Scientist: The target is FMN-dependent NADH:quinone oxidoreductase.

Target sequence: MNILHIDCSARRESHSRQLSAAVVERLLAIVPDAHIRRRDLGYEPIPHLGAAYATALSTPATLAAAGRSADALCLAEQLIQEVEHSDVIVIGTPMNNFTVPSVLKAWIDQILRVGRTMKSTPAGKVGLLRDRPVFIGIASGGVFTGDRANQPDFLTPYLNAVLGCIGLNTVHYLPLQATAFMDDARAAERRRSLIATIEPAMASLVRYAV

Starting minibinder: VAITAAELKALFRERGLERLLERMAELLVGEEQSPLEEALRRLDDEPEMRALSEEERRELKAQMRDAVSFDGD

Predicted starting complex, target first:
Amino acid sequence: MNILHIDCSARRESHSRQLSAAVVERLLAIVPDAHIRRRDLGYEPIPHLGAAYATALSTPATLAAAGRSADALCLAEQLIQEVEHSDVIVIGTPMNNFTVPSVLKAWIDQILRVGRTMKSTPAGKVGLLRDRPVFIGIASGGVFTGDRANQPDFLTPYLNAVLGCIGLNTVHYLPLQATAFMDDARAAERRRSLIATIEPAMASLVRYAV
Amino acid sequence: VAITAAELKALFRERGLERLLERMAELLVGEEQSPLEEALRRLDDEPEMRALSEEERRELKAQMRDAVSFDGD
């Protein structure tokens, strides 16, 4: 089993990093032989879209293989292959300004690619990737879930839409909320509670454990 | 300038008000899941808040609002 583990926080001490690490730890307890591919967008951010990438998207594939467009597509291909080769994806992210942080948006811009991860049809976009579960740990200082939320949620609908566009329709969110008011012990207890809610989904990854 | 979550926690610790932060966490994400403004209003029932002036209560609540706005990591 291949796990793609993505973190987005630039912080050394990070609720979202601790939450995603706890999910990966639980997956390793279930499947000890799992291989982990780490993508740290917080400490090693990928470039924002530039002119070379825009040129690559508009260039026929045969011309794109030769030159600066080939270099820009090399990163996109690497990132897409990390997703494509994974059996499960784990993402740790803060909620920044109601949605995903800029470093996660940069990754999204690379992996949503017409002709590679999605195609256009008369009925709309269709994802080209095989579905696989995505577990997304979210750290928020306030509350964004439910009808009692104190801030709008533009993160989960956005991620549902973009992941769905590439064929990833099995998404599980772990919202670690009100972190502004939690000490370390409370946060650890809440992380354990959140992971318990996704245990059935994690257990289903083991098809023939018996 | 908005106060960060770490700065809020340090401020409340320095003033011996950590229980108010714990109470806020219970109100916001506990079984009731109170909206932020309701949770802040209910915090006035706590002994630590009742011991403060109206101006001090208003200032602490403003700091709590600021700490939740855009940074929870």
């Amino acid at each position: 089993m291949n796990i793609l583990h993505i973190d987005c926080s630039a912080r050394r001490e990070s609720h979202s990093r601790q939450l995603s690490a706890a999910v990966v730890e639980r997956l390793l307890a279930i499947v000890p032989d799992a291989h982990i591919r780490r993508r740290d967008l917080g400490y090693e951010p990928i470039p924002h879209l530039g002119a070379a990438y825009a040129t690559a998207l508009s260039t026929p594939a045969t011309l794109a293989a030769a030159g600066r467009s080939a270099d820009a597509l090399c990163l996109a291909e690497q990132l897409i292959q990390e997703v494509e080769h994974s059996d499960v994806i784990v993402i740790g992210t803060p909620m920044n300004n109601f949605t995903v942080p800029s470093v996660l948006k940069a990754w999204i811009d690379q992996i949503l690619r017409v002709g590679r991860t999605m195609k256009s049809t008369p009925a709309g976009k269709v994802g080209l990737l095989r579905d696989r579960p995505v577990f997304i740990g979210i750290a928020s200082g306030g509350v964004f879930t439910g009808d009692r939320a104190n801030q709008p949620d533009f993160l989960t609908p956005y991620l549902n839409a973009v992941l769905g566009c590439i064929g990833l329709n099995t998404v599980h969110y772990l919202p670690l909320q009100a972190t502004a008011f939690m000490d370390d012990a409370r946060a650890a207890e809440r992380r354990r509670s959140l992971i318990a809610t996704i245990e059935p989904a994690m257990a289903s990854l083991v098809r023939y454990a018996v | 300038v908005a106060i960060t979550a770490a700065e809020l926690k340090a401020l409340f610790r320095e003033r011996g008000l950590e229980r108010l932060l714990e109470r806020m966490a219970e109100l916001l994400v506990g079984e009731e899941q109170s909206p932020l403004e309701e949770a802040l209003r209910r915090l006035d029932d706590e002994p630590e808040m009742r011991a403060l002036s109206e101006e001090e209560r208003r200032e602490l609540k403003a700091q709590m609002r600021d700490a939740v706005s855009f940074d929870g990591d």

None of these binders has been made or tested, so every structure and binding effect here is a prediction.

How does the binder mutant with Q33Y and D73N fare?

Colleague: It is a predicted loss, with no reliable placement on the target. In the starting design, Q33 only grazes the target's R148, but D73, the binder's last residue, hydrogen-bonds to target S9, S14 and S16 and to the backbone of H15 and S16. Hydroxyls and backbone NH groups suit a carboxylate, so a neutral amide may fit less well, though Q33Y could also be responsible.

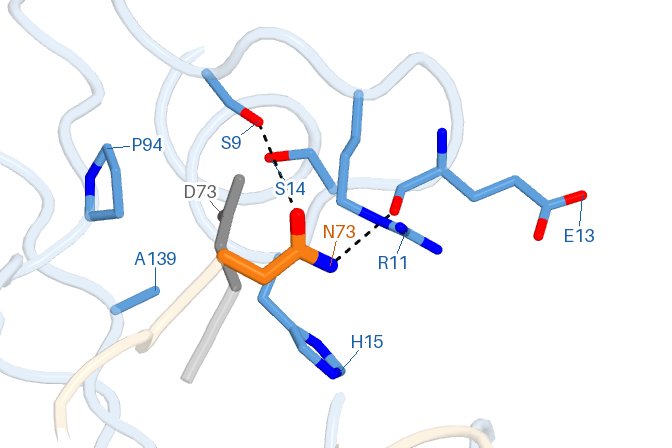
Binder mutation D73N, with the old side chain gray, the new one orange, and target residues including S9, S14 and H15 blue. Here and below, any dashes link polar atoms that lie close in one sampled model; a bond that most other predictions lack is treated as absent in the text.

Scientist: The start remains the incumbent, then. What about K9L, E26D and E32Y?

Colleague: Another predicted loss, again without a trustworthy pose. The binder's K9, in helix 1, hydrogen-bonds to the backbone of target T179 and M182, which a leucine side chain cannot do. Binder E26 forms a salt bridge with target R186 that a shorter aspartate might miss, while E32 only brushes target R148.

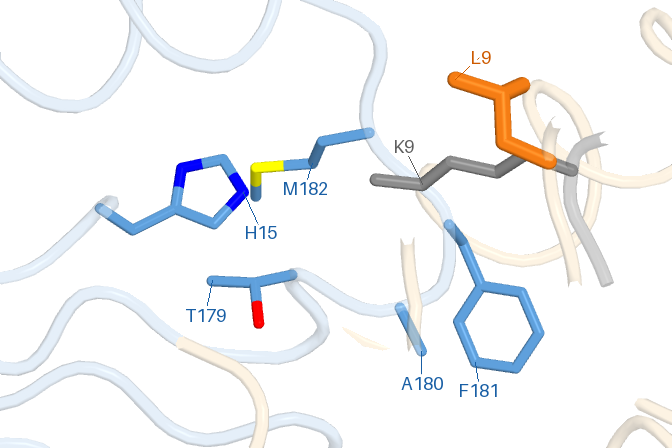
Binder mutation K9L near target T179, A180 and M182.

Scientist: And K9V with L21I and E22L?

Colleague: The prediction is a loss, and the docking is uncertain. Valine also lacks K9's amino group. In helix 2, the binder's L21 rests against target F181, and isoleucine changes that shape. Replacing E22 should relieve repulsion from target D183, but any benefit is hidden in this combination.

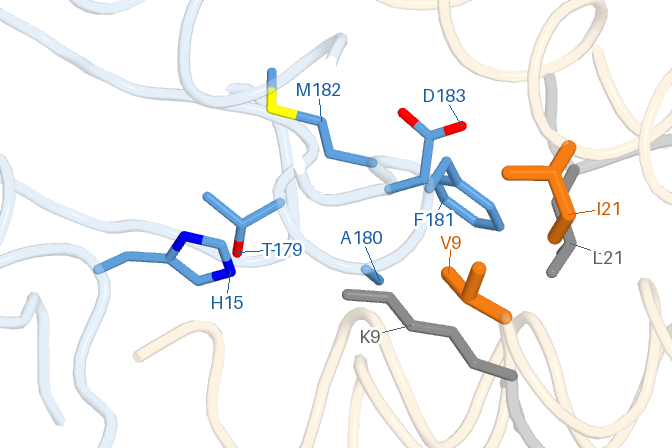
Binder mutations K9V and L21I near target T179, F181 and M182.

Scientist: What happens with K9N and Q33K?

Colleague: This mutant is a predicted loss too, with no dependable pose. Asparagine can donate hydrogen bonds but may be too short to reach the target backbone as K9 does. Q33K also puts a positive charge near target R148. Lysine at binder position 9 looks useful, although each replacement comes with other mutations.

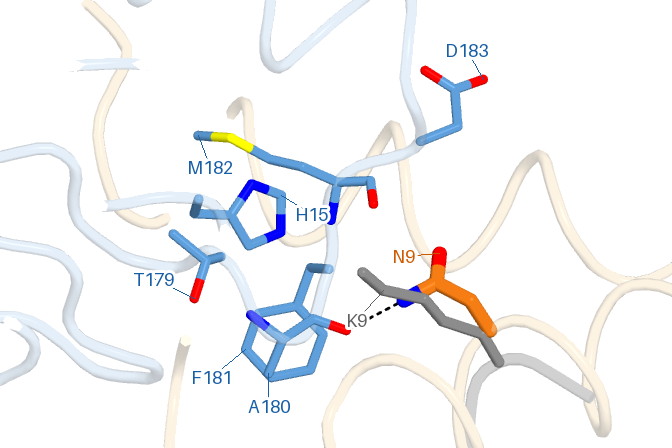
Binder mutation K9N near target T179, A180 and M182.

Scientist: How about L8A, L36G and F70L?

Colleague: They bring a predicted loss and leave the binding mode unresolved. In the incumbent, L8 touches target F181, L36 touches target N150, and F70 has no consistent partner. Shrinking both leucines removes nonpolar surface, and glycine may loosen the binder's helix 3.

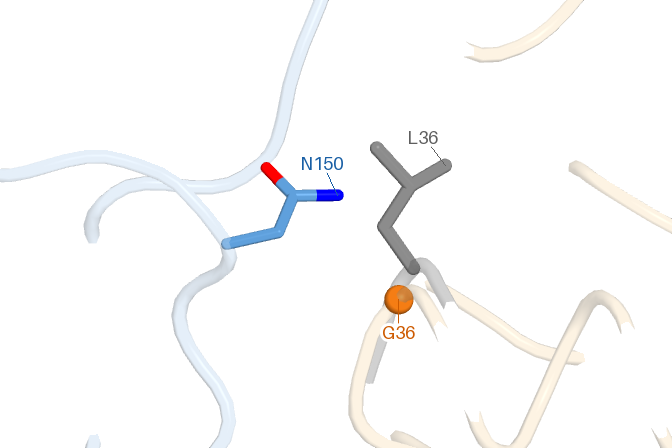
Binder mutation L36G beside target N150.

Scientist: What do E22T, M24F and L36K do?

Colleague: Predicted binding is essentially unchanged, so the incumbent stays. The binder's T22 removes the negative charge beside target D183 but hardly touches it. F24 meets target F181 as methionine did, and K36 only skims target N150. Binder K9 gains contact with F181 while L21, M64 and V68 lose it, so benefits and costs may cancel.

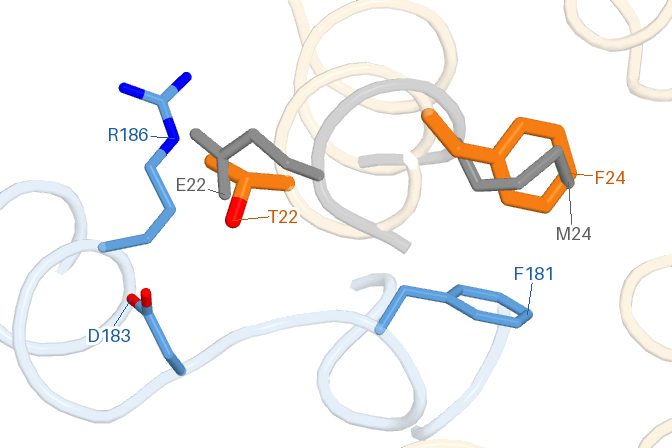
Binder mutations E22T and M24F near target F181, D183 and R186.

Scientist: And E32R together with D71G?

Colleague: The predictions show no real change, and neither mutation is kept. The binder's R32 puts a like charge near target R148, and G71 gives up D71's salt bridge with target R11. Both look unfavorable, so the contacts don't explain the tie. That bridge may be dispensable in this design.

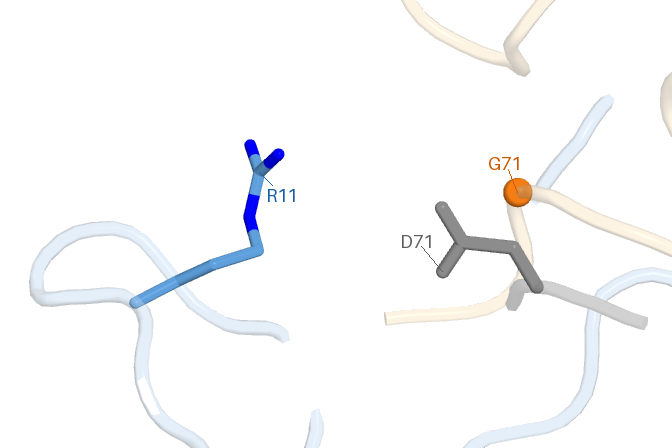
Binder mutation D71G beside target R11.

Scientist: Where do A5L and E26K leave us?

Colleague: With a predicted loss and no convincing pose. The binder's A5 sits against target A180, where leucine may be too bulky. E26K turns the salt-bridge partner of target R186 into a like charge. Either could be the cause.

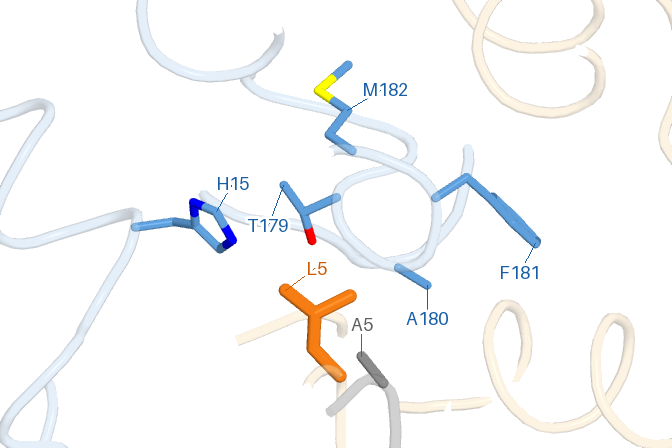
Binder mutation A5L near target A180 and F181, with the mutant overlaid on the earlier design's pose.

Scientist: What about E22F and P35W?

Colleague: That is a large predicted gain, and this mutant becomes the incumbent. The binder's F22 lies against target D183 and R186, where glutamate had put an acid next to an acid. Binder W35 covers target D147 as well as R148, which proline already touched. Aromatic faces pair well with arginine, which may help at both sites, though I can't divide the credit.

New hydrogen bonds also join binder Q33 to the backbone of target R148, and the backbones of binder V68 and target G142. The gain comes even though binder E26 and E38 lose their salt bridges with target R186 and R148, respectively.

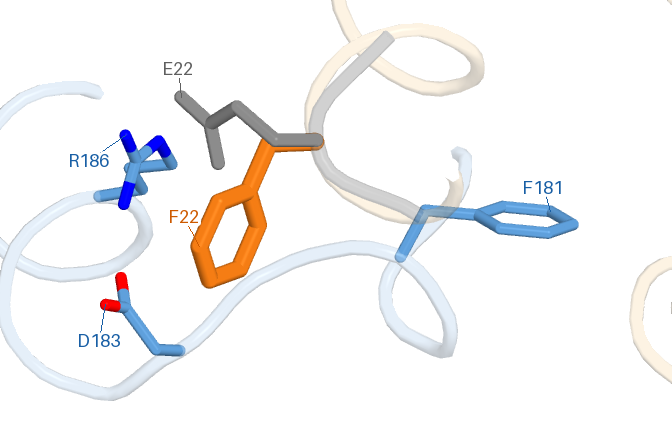
Binder mutation E22F near target F181, D183 and R186.

Scientist: On that incumbent, how do F22L and G72P compare?

Colleague: They give a large predicted loss. The binder's L22 still touches target D183 but no longer R186. Near the binder's C terminus, where glycine made only light contact, P72 presses against target P94, A139 and S140, and its backbone hydrogen-bonds to T179. Neighboring D73 loses its contact with P94. Proline may constrain the tail awkwardly, or the missing aromatic ring may matter more.

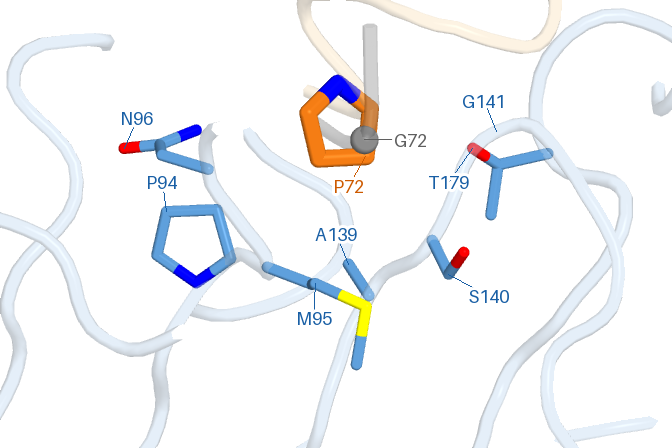
Binder mutation G72P near target P94, A139, S140 and T179.

Scientist: And F22Y with D73N?

Colleague: Here too the predicted loss is large. The binder's Y22 keeps contact with target R186 but not D183. N73 still hydrogen-bonds to target S9 and makes backbone bonds with S14 and H15, but it loses the bonds to S16 and the contact with P94. Binder V68's bond to target G142 and D71's bridge to target R11 also disappear. This fits a tail that needs aspartate to seat properly, although tyrosine may share the blame.

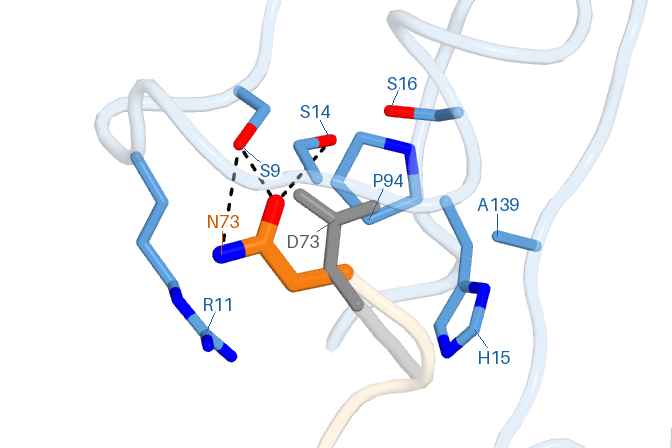
Binder mutation D73N near target S9, S14, H15 and S16.

Scientist: What comes of F22R, W35T and D71S?

Colleague: A predicted loss. Despite its complementary charge, the binder's R22 scarcely reaches target D183, and it leaves R186. T35 keeps target R148 but gives up D147. S71 trades the bridge with target R11 for a hydrogen bond to N96. Binder E38 regains its bridge with R148, but the hydrogen bonds from Q33 and V68 go. Removing both aromatic rings plausibly undoes their earlier benefit.

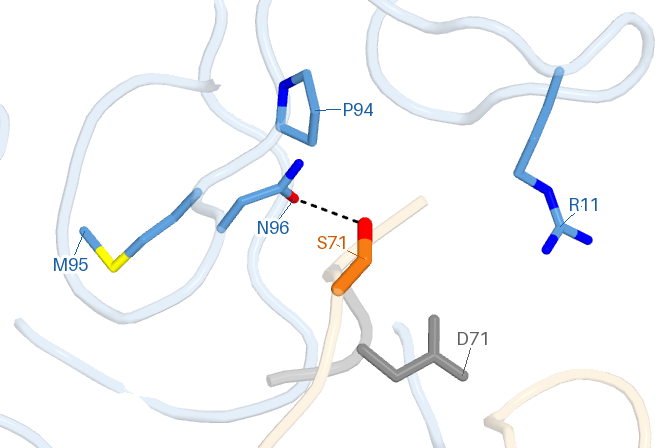
Binder mutation D71S near target R11 and N96.

Scientist: How does F22Y do alongside L28V?

Colleague: The pair comes out as a predicted loss. This time the binder's Y22 touches both target D183 and R186 and adds a hydrogen bond to D183. But V28 touches target V143 instead of A178 and F181, and binder V68's backbone bond to target G142 is lost. I suspect valine is too short to do leucine's job, though tyrosine's effect isn't isolated.

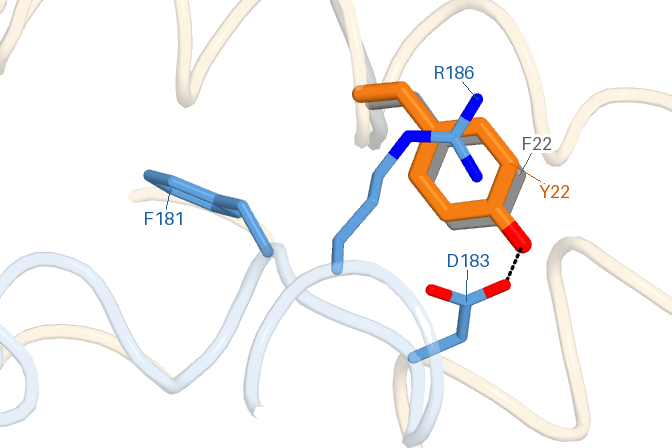
Binder mutation F22Y near target F181, D183 and R186.

Scientist: What about S34V and R41A?

Colleague: A predicted gain makes this the new incumbent. The binder's loop residue 34 only grazes target R148 as either serine or valine, and position 41, in helix 3, has no steady target contact before or after. The added contact lies elsewhere, between binder A25 and target M182. The mutations may adjust the binder's own shape, but their contacts don't explain the result.

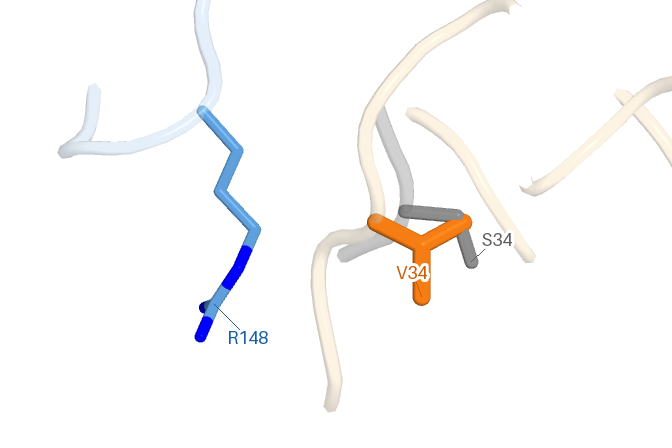
Binder mutation S34V beside target R148.

Scientist: And adding T4D, L11Q and E26D?

Colleague: That mutant takes over as the incumbent with a predicted gain. None of these binder positions touches the target consistently, before or after, so the reason is unclear. Aspartate at position 4 might stabilize the start of helix 1. E26D was part of an earlier predicted loss, but it had different companions then, and E26 still had its bridge to target R186.

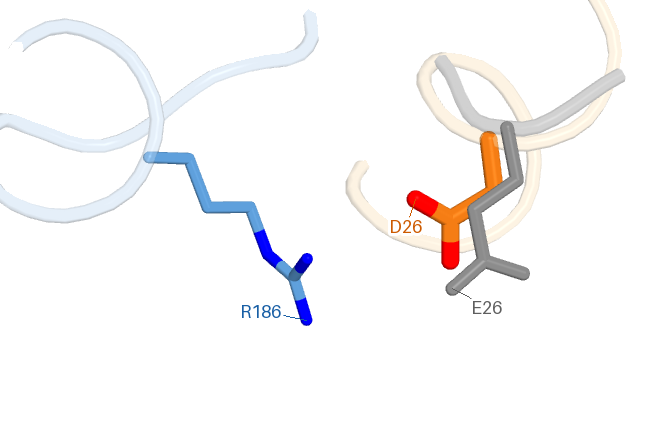
Binder mutation E26D near target R186.

Scientist: How do L28E, A67V and D71Q fare?

Colleague: They produce a large predicted loss. The binder's E28 leaves target A178 and F181, touching V143 and hydrogen-bonding to N150 instead. V67, in helix 5, adds target A180 to its F181 contact, and Q71 swaps the bridge with target R11 for a hydrogen bond to N96. Backbone-mediated bonds also break between binder Q33, V68 and D73 and target R148, G142 and H15, respectively. A charge may be poorly suited to leucine's nonpolar site, and both replacements of L28 lose the same contacts, but neither is tested alone.

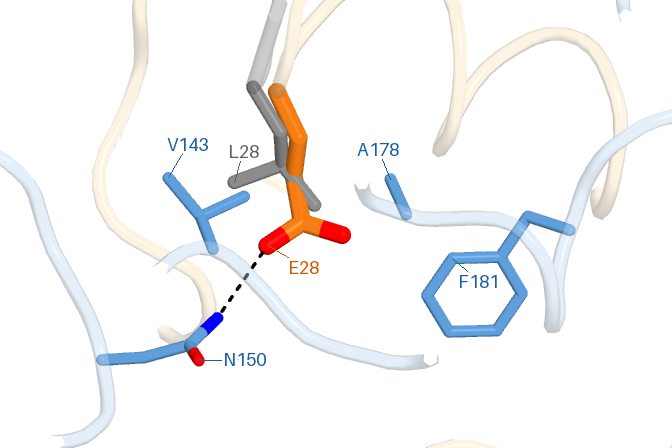
Binder mutation L28E near target V143, N150, A178 and F181.

Scientist: Which design is best overall?

Colleague: The incumbent carrying T4D, L11Q, E22F, E26D, S34V, P35W and R41A. It is a large predicted gain over the start, and its interface is confidently modelled.

Final binder: VAIDAAELKAQFRERGLERLLFRMADLLVGEEQVWLEEALARLDDEPEMRALSEEERRELKAQMRDAVSFDGD

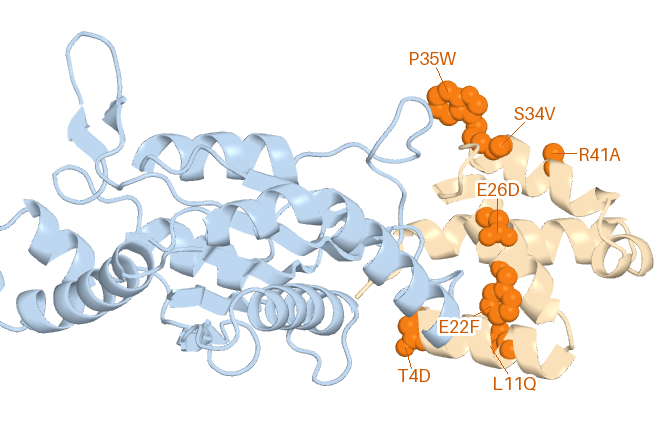
The final complex, with the target pale blue, the binder pale orange, and side chains that differ from the start as orange spheres.

Scientist: So what does this target want from a binder?

Colleague: The predictions favor a nonpolar cradle for target F181, formed by binder L21, M24, A25, L28, M64, A67 and V68. They also favor aromatic side chains, with binder F22 against target D183 and R186, and W35 against target D147 and R148.

Polar anchors complete the modelled interface. Binder K9 reaches the backbone of target T179 and M182, Q33 bonds to the backbone of target T145 and R148, and D73 sits among target S9, S14, H15 and S16. Binder D71's bridge to target R11 is present but less clearly needed.

The predictions argue against replacing the binder's K9 or D73, shortening or charging L28, giving up the aromatic rings, or putting proline at position 72. Because the mutations come in combinations, each of these preferences is an inference. Extra hydrogen bonds don't guarantee a predicted gain, so favor mutations that preserve the packing around F181 and the seating of the binder's tail.